A phenylalanine sits on the helical face of the Apea-like HEPN domain-containing protein from Tumebacillus avium, in a strip of greasy side chains bordered by acidic ones. That face was the target for a 91-residue minibinder. All structures and binding effects here were computed, not measured.

Target: MYENKIYIAPNYTLDECKQLFFNLTVSSDNDTWEEALEIFSDRMDARFFDAIQLLLEQCHRKGQQWQHNLSFSIMALNCLLIETLQQFYEGLESTPSRRNQDAFRKFLRRSVHFNFPRAIADQFYGKIRCGILHQAETKDNVALSFTNFGPMVEYTEHGWLVFNVNYVTEALIKEYVDYCNRLRLSSETELRQNFINKMIYITTKANSQNAQVFPRRP

Starting binder: MKYNPAKIFKILLLVRGIEPEDLVGKTVKVGSFSFTGDLLVKSVRKEGKRYIIEAISEEKEKVKVILDFENKKIVLVRDGEKEEPAAHMIL

A model of the two together, with the target as the first chain:
């Protein structure tokens, strides 16, 4: 007899994650938190970083034409990652659509790796995230660059606001690494609790879907 | 394996447009359970499918970093110590 398994991450089943995350607390020992972070990183690799790596490798292999076309795809993943990380920072089940601008503003203004002025953060949301997500293009005098020089964001002399895809990606990765390292600190009780809350939601939703699709009990 | 930052570091190399061999003379930030700090990269060589980095810390300690992107592993080897997985590695 075999059974269908649900995975929270490529290497971690629903049952394994239920055992861990339903018992995880802010004061759990270092080995337990390292296991939690291993599951988290496995999931984040599968949902974001594996795809980002593949797209970047194609940009390097195929040259400038592919850099232009793939920049939109990379930025779409970056926008989804921003939204996801902000939900983890806040311990949110989801972000209601009317709150997405606020979520992006909070993330982009608070991260030391971005530290965007409010106007730039709001332009990123309105012209990059909303443009790419709804129309597969940026909006109005906002563009993407893929250079390995210059600033992450700048106004050109012609009034275009340009975001560098490489440097936005780099800043996101540094923020992700910082997030993971902060979770390793037992003093980060609020951050740890928010992570636990988010992982419990993820696990609980997968468990409910398992009961709906595969009603047989273990 | 425990936590594995190899994917993240590979992406950082890609966004900078460099290969592991280009790290010579650059500083990387590395953390593990027993070590956290900046490493000045002195040499990089490829051994099979792995990259072997010889580096020096701010305290002049020799630290070897083994990058194995195929197996998604970054490990530190410090003088007299057992191999230890990296918790992070960034530029």
């Amino acid at each position: 007899m075999y059974e269908n398994k649900i995975y929270i991450a490529p290497n971690y089943t629903l049952d394994e994650c239920k055992q861990l995350f339903f018992n995880l607390t802010v004061s759990s020992d270092n080995d337990t938190w390292e296991e939690a972070l291993e599951i988290f990183s496995d999931r984040m690799d599968a949902r974001f970083f594996d795809a980002i790596q593949l797209l970047l490798e194609q940009c390097h292999r195929k040259g400038q034409q592919w850099q232009h076309n793939l920049s939109f795809s990379i930025m779409a993943l970056n926008c989804l990652l921003i939204e996801t990380l902000q939900q983890f920072y806040e311990g949110l089940e989801s972000t209601p659509s009317r709150r997405n601008q606020d979520a992006f503003r909070k993330f982009l203004r608070r991260s030391v790796h971005f530290n965007f002025p409010r106007a730039i953060a709001d332009q990123f949301y309105g012209k990059i995230r909303c443009g790419i997500l709804h129309q597969a293009e940026t909006k109005d005098n906002v563009a993407l660059s893929f250079t390995n020089f210059g600033p992450m964001v700048e106004y050109t002399e012609h009034g275009w606001l340009v975001f560098n895809v490489n440097y936005v990606t780099e800043a996101l990765i540094k923020e992700y690494v910082d997030y993971c390292n902060r979770l390793r600190l037992s003093s980060e009780t609020e951050l740890r609790q928010n992570f636990i809350n988010k992982m419990i939601y993820i696990t609980t939703k997968a468990n409910s879907q398992n009961a709906q699709v595969f009603p047989r009990r273990p | 394996m425990k936590y594995n930052p190899a994917k993240i570091f590979k992406i950082l190399l890609l966004v900078r447009g460099i290969e592991p061999e280009d790290l010579v003379g650059k500083t990387v930030k590395v953390g593990s359970f027993s070590f956290t700090g900046d490493l000045l990269v002195k040499s990089v060589r490829k051994e099979g499918k792995r990259y072997i980095i010889e580096a020096i810390s701010e305290e002049k300690e020799k630290v070897k970093v083994i990058l194995d992107f195929e197996n998604k592993k970054i490990v530190l080897v410090r003088d007299g110590e057992k191999e230890e997985p990296a918790a992070h590695m960034i530029l």

The binder's first helix lay across that phenylalanine, the target's F49, with both ends of the binder chain close by. Each trial modified the current lead, initially this starting design.

The first replacement, I8L, was likely beneficial for binding. Like isoleucine, leucine at this helix position rested against the target's F49 and Y176, but it also reached I173. Moving the branch one carbon outward probably suited this hydrophobic patch, and the design became the current lead.

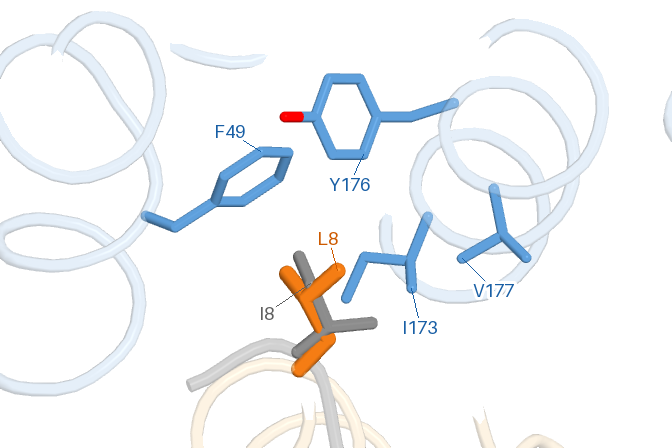
I8L beside the target's F49, I173 and Y176, with the old side chain gray, the new one orange and target residues blue. Only one of the repeated predictions is pictured each time, with dashes for its possible hydrogen bonds; some don't hold up in repeat predictions, and the text doesn't count them.

With K10R, predicted binding stayed put. Either positive side chain at this helix position only grazed the target's Q53, and the current lead stood.

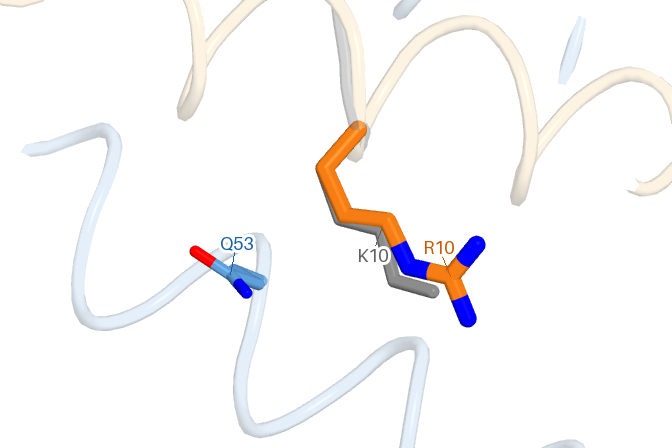
K10R beside the target's Q53.

M1L was predicted to make binding about the same. Both residues merely brushed the target's E38 from the tip of the opening loop. Elsewhere, the binder's H88 stopped packing against the target's N181. The replacement was not kept.

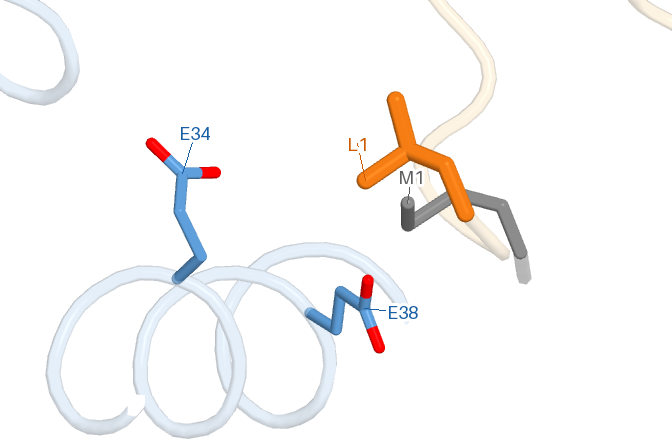
M1L near the target's E34 and E38.

K2Y/V15Q/R16Q was likely very detrimental. No reliable bound arrangement emerged, leaving no new contacts to inspect. The binder's V15 had nestled among the target's L56, N166, T169 and E170, and its R16 had formed a salt bridge with E170. Disturbing either could have mattered, as could the change in the loop.

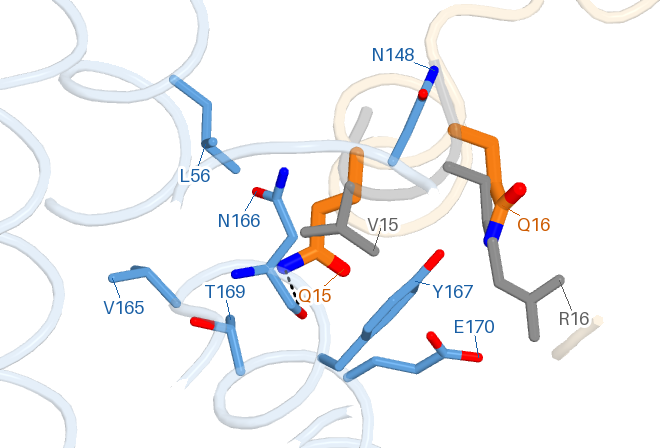
V15Q/R16Q near the target's L56, N166, T169 and E170.

For M1Q/K2L/I11Y, predicted binding fell steeply, again without a dependable placement. The binder's I11 had fitted between the target's F49, Q53 and I173. Tyrosine may have been too bulky there, though the loop replacements could not be cleared of blame.

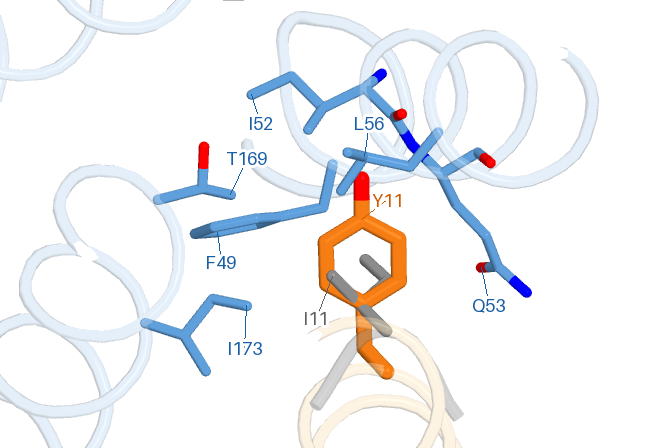
I11Y among the target's F49, Q53 and I173.

V15T/R16Y/H88K was predicted to make binding much weaker. Threonine, a polar near-twin of valine, lost the target's L56 and E170. Tyrosine at 16 hydrogen-bonded to E170 but could not pair charges with it. On the binder's sixth strand, lysine gave up histidine's contact with the target's V177 and its hydrogen bond to N181. Any of these losses might have contributed.

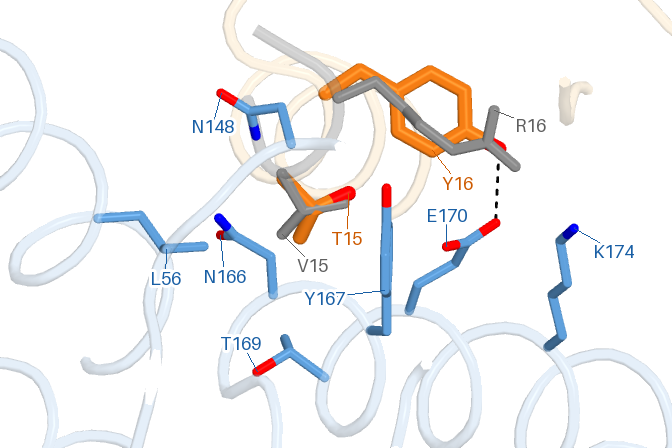
V15T/R16Y near the target's L56, N166, T169 and E170.

K2M/Y3A/K10R was likely beneficial relative to the current lead. Lysine at 2 had scarcely met the target's E38, whereas methionine settled against Y176. Alanine at 3 kept tyrosine's contact with the target's S41, added a backbone hydrogen bond to it and touched D42. The binder's M1 also gained backbone hydrogen bonds with the target's E34, though its H88 and I90 lost some packing. Since K10R alone had been neutral, the reseated loop was the probable source of the gain. All three replacements were carried forward.

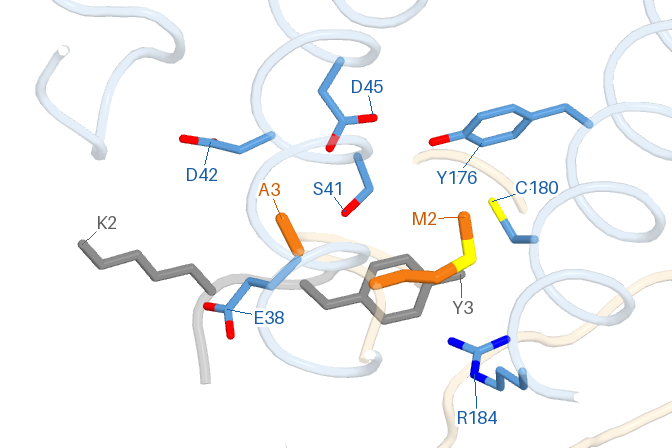
K2M/Y3A near the target's S41, D42 and Y176.

With L12W/R16Q/L91E, predicted binding went down. Tryptophan in the helix hydrogen-bonded to the target's E170 but gave up leucine's packing on E170 and I173. Glutamine reduced the salt bridge from position 16 to a hydrogen bond, while the final residue kept its backbone bond to the target's K174. A new salt bridge from the binder's R10 to the target's E57 apparently did not compensate.

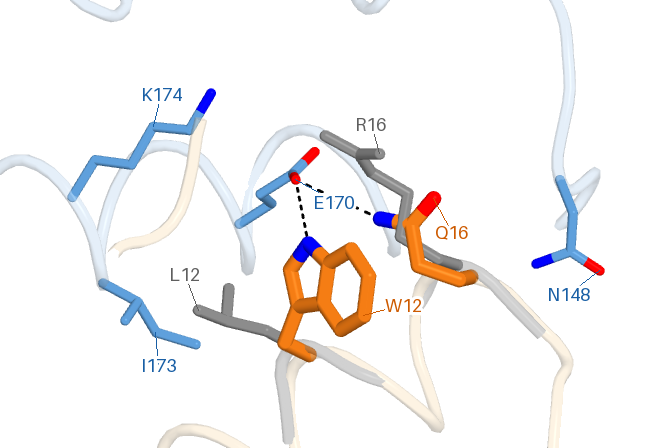
L12W/R16Q near the target's E170 and I173.

L8K was predicted to weaken binding. Lysine still lay against the target's F49, I173 and Y176, and even added a salt bridge to D45. Holding a charge in so greasy a spot probably cost more than the bridge repaid. The binder's M1 also lost its backbone-to-backbone bond with the target's E34.

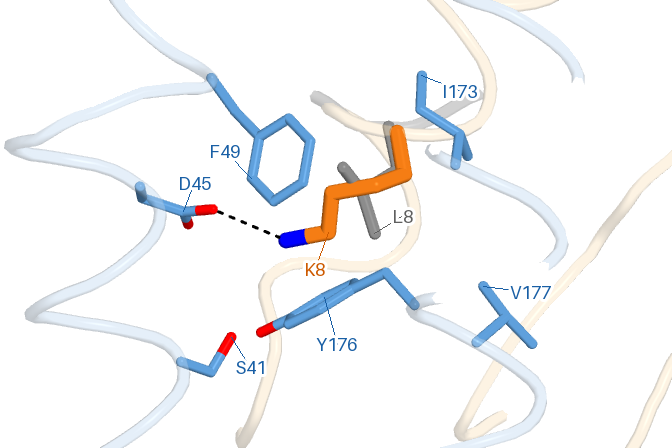
L8K near the target's D45, F49, I173 and Y176.

M1T/V15S/R16V was likely very harmful to binding. Serine at 15 retained only the target's N166, and valine at 16 had no way to bridge to E170. Threonine at 1 lost the backbone-to-backbone bonds with the target's E34 and E38. The grip seemed to loosen at both the loop and the helix end.

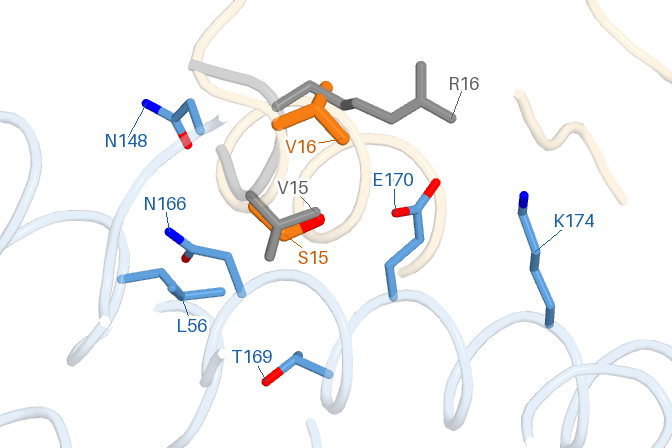
V15S/R16V near the target's L56, N166 and E170.

For L8A/R10V/L14I, predicted binding dropped. Valine at 10 skimmed the target's Q53 as arginine had, and isoleucine at 14 preserved the contacts with L56, E57 and H60. Alanine at 8, however, fell short of the target's F49 and Y176, and the opening loop lost hydrogen bonds. The emptied patch was the likeliest cause, though it was not tested alone.

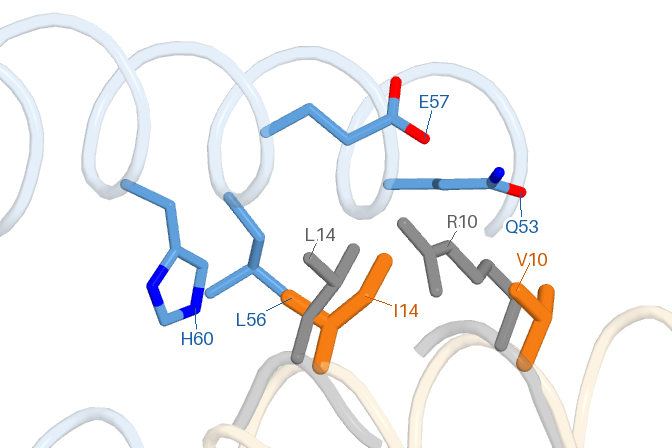
R10V/L14I near the target's Q53, L56, E57 and H60.

M1Y/M2L/N4R was predicted to make binding weaker. Asparagine at 4 had hardly reached the target's D45, while arginine formed salt bridges with E38, D42 and D45. But tyrosine at 1 held no lasting contact, and leucine at 2 lay on the target's E38 instead of Y176. The charge pairs perhaps could not make up for the displaced loop.

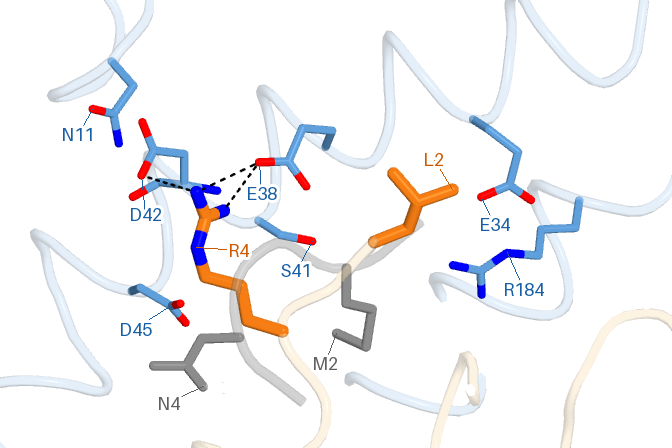
M2L/N4R near the target's E38, D42 and D45.

V15L/D79E/L91W was likely beneficial. Leucine at 15 met the target's L56, N166, T169 and E170 as valine had, perhaps more snugly, although the backbone bond to N148 disappeared. Tryptophan at the binder's tail kept the backbone bond to the target's K174 and added a hydrogen bond to E170. The binder's R16 was no longer close to the like-charged target K174, and its I90 regained the target's V177. Position 79 stayed off the interface. The credit could not be divided, and all three entered the current lead.

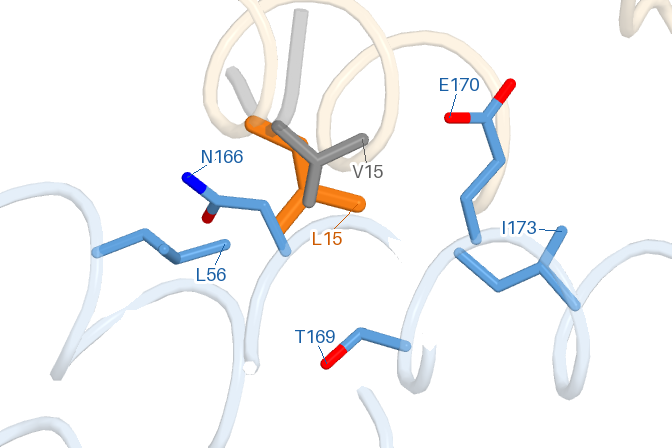
V15L among the target's L56, N166, T169 and E170.

With M2Y/R16M/W91F, predicted binding fell sharply. Methionine at 2 had by now been tucked against the target's S41, Y176 and C180; tyrosine lay on E34 instead, and the binder's M1 lost its backbone bonds. Methionine at 16 traded the salt bridge for contact with the target's Y167. Phenylalanine, lacking tryptophan's ring NH, lost the hydrogen bond to the target's E170. The damage may well have been shared.

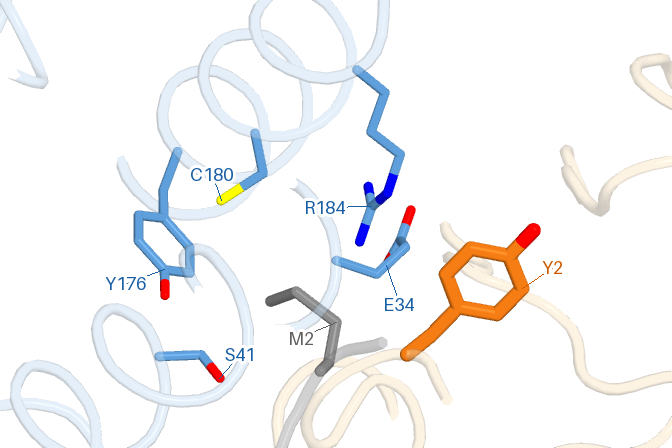
M2Y near the target's E34, S41, Y176 and C180.

I90Y was predicted to weaken binding. Tyrosine on the sixth strand kept the target's V177, reached K174 and hydrogen-bonded to D178, so local contacts did not explain the result. Farther away, the binder's M1 lost its backbone-to-backbone bonds with the target's E34 and E38, hinting that the larger ring shifted the fit.

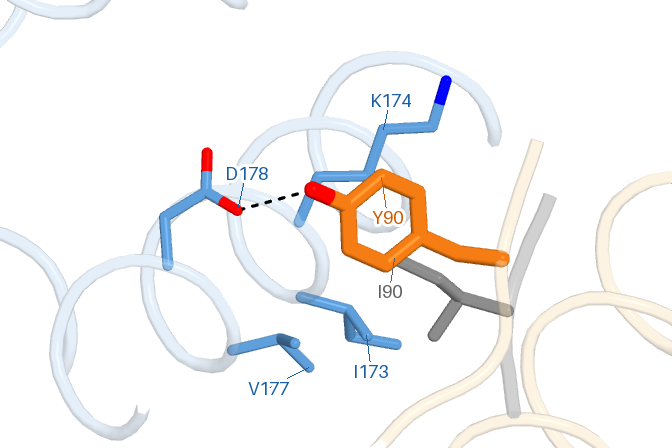
I90Y near the target's K174, V177 and D178.

The best design therefore carried K2M/Y3A/I8L/K10R/V15L/D79E/L91W. It had a confidently modelled interface and was predicted to bind far better than the start.

Final binder: MMANPAKLFRILLLLRGIEPEDLVGKTVKVGSFSFTGDLLVKSVRKEGKRYIIEAISEEKEKVKVILDFENKKIVLVREGEKEEPAAHMIW

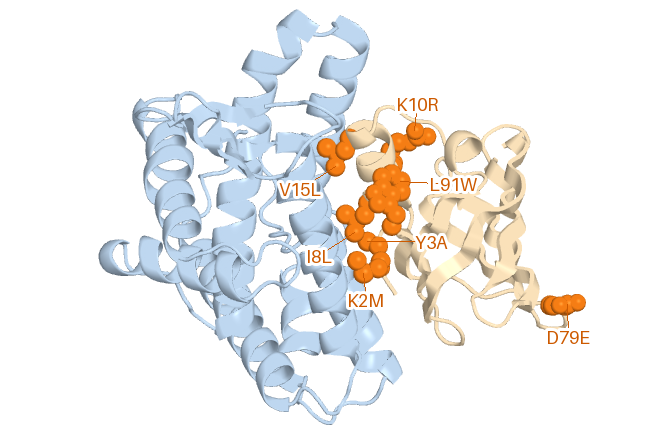
The final complex, with the target pale blue, the binder pale orange and side chains that differ from the start as orange spheres.

For this target, the predictions favored aliphatic side chains along the binder's helix at 8, 11, 12, 14 and 15, covering the target's F49, L56, I173 and Y176. The clearest single lesson was leucine at 8. Around that core, the best design paired the binder's K7 with the target's D50, and R16 and W91 with E170. Its opening loop used methionine at 2 to reach the target's Y176 and alanine at 3 to sit close to S41, while the binder's H88 and I90 covered the target's V177.

The predictions argued against lysine at 8 and tyrosine at 90. Less directly, since other replacements came along, they disfavored alanine at 8, large rings at 2, 11 or 12, polar residues at 15 and losing arginine at 16. Extra salt bridges did not rescue designs that disturbed the hydrophobic core or the opening loop.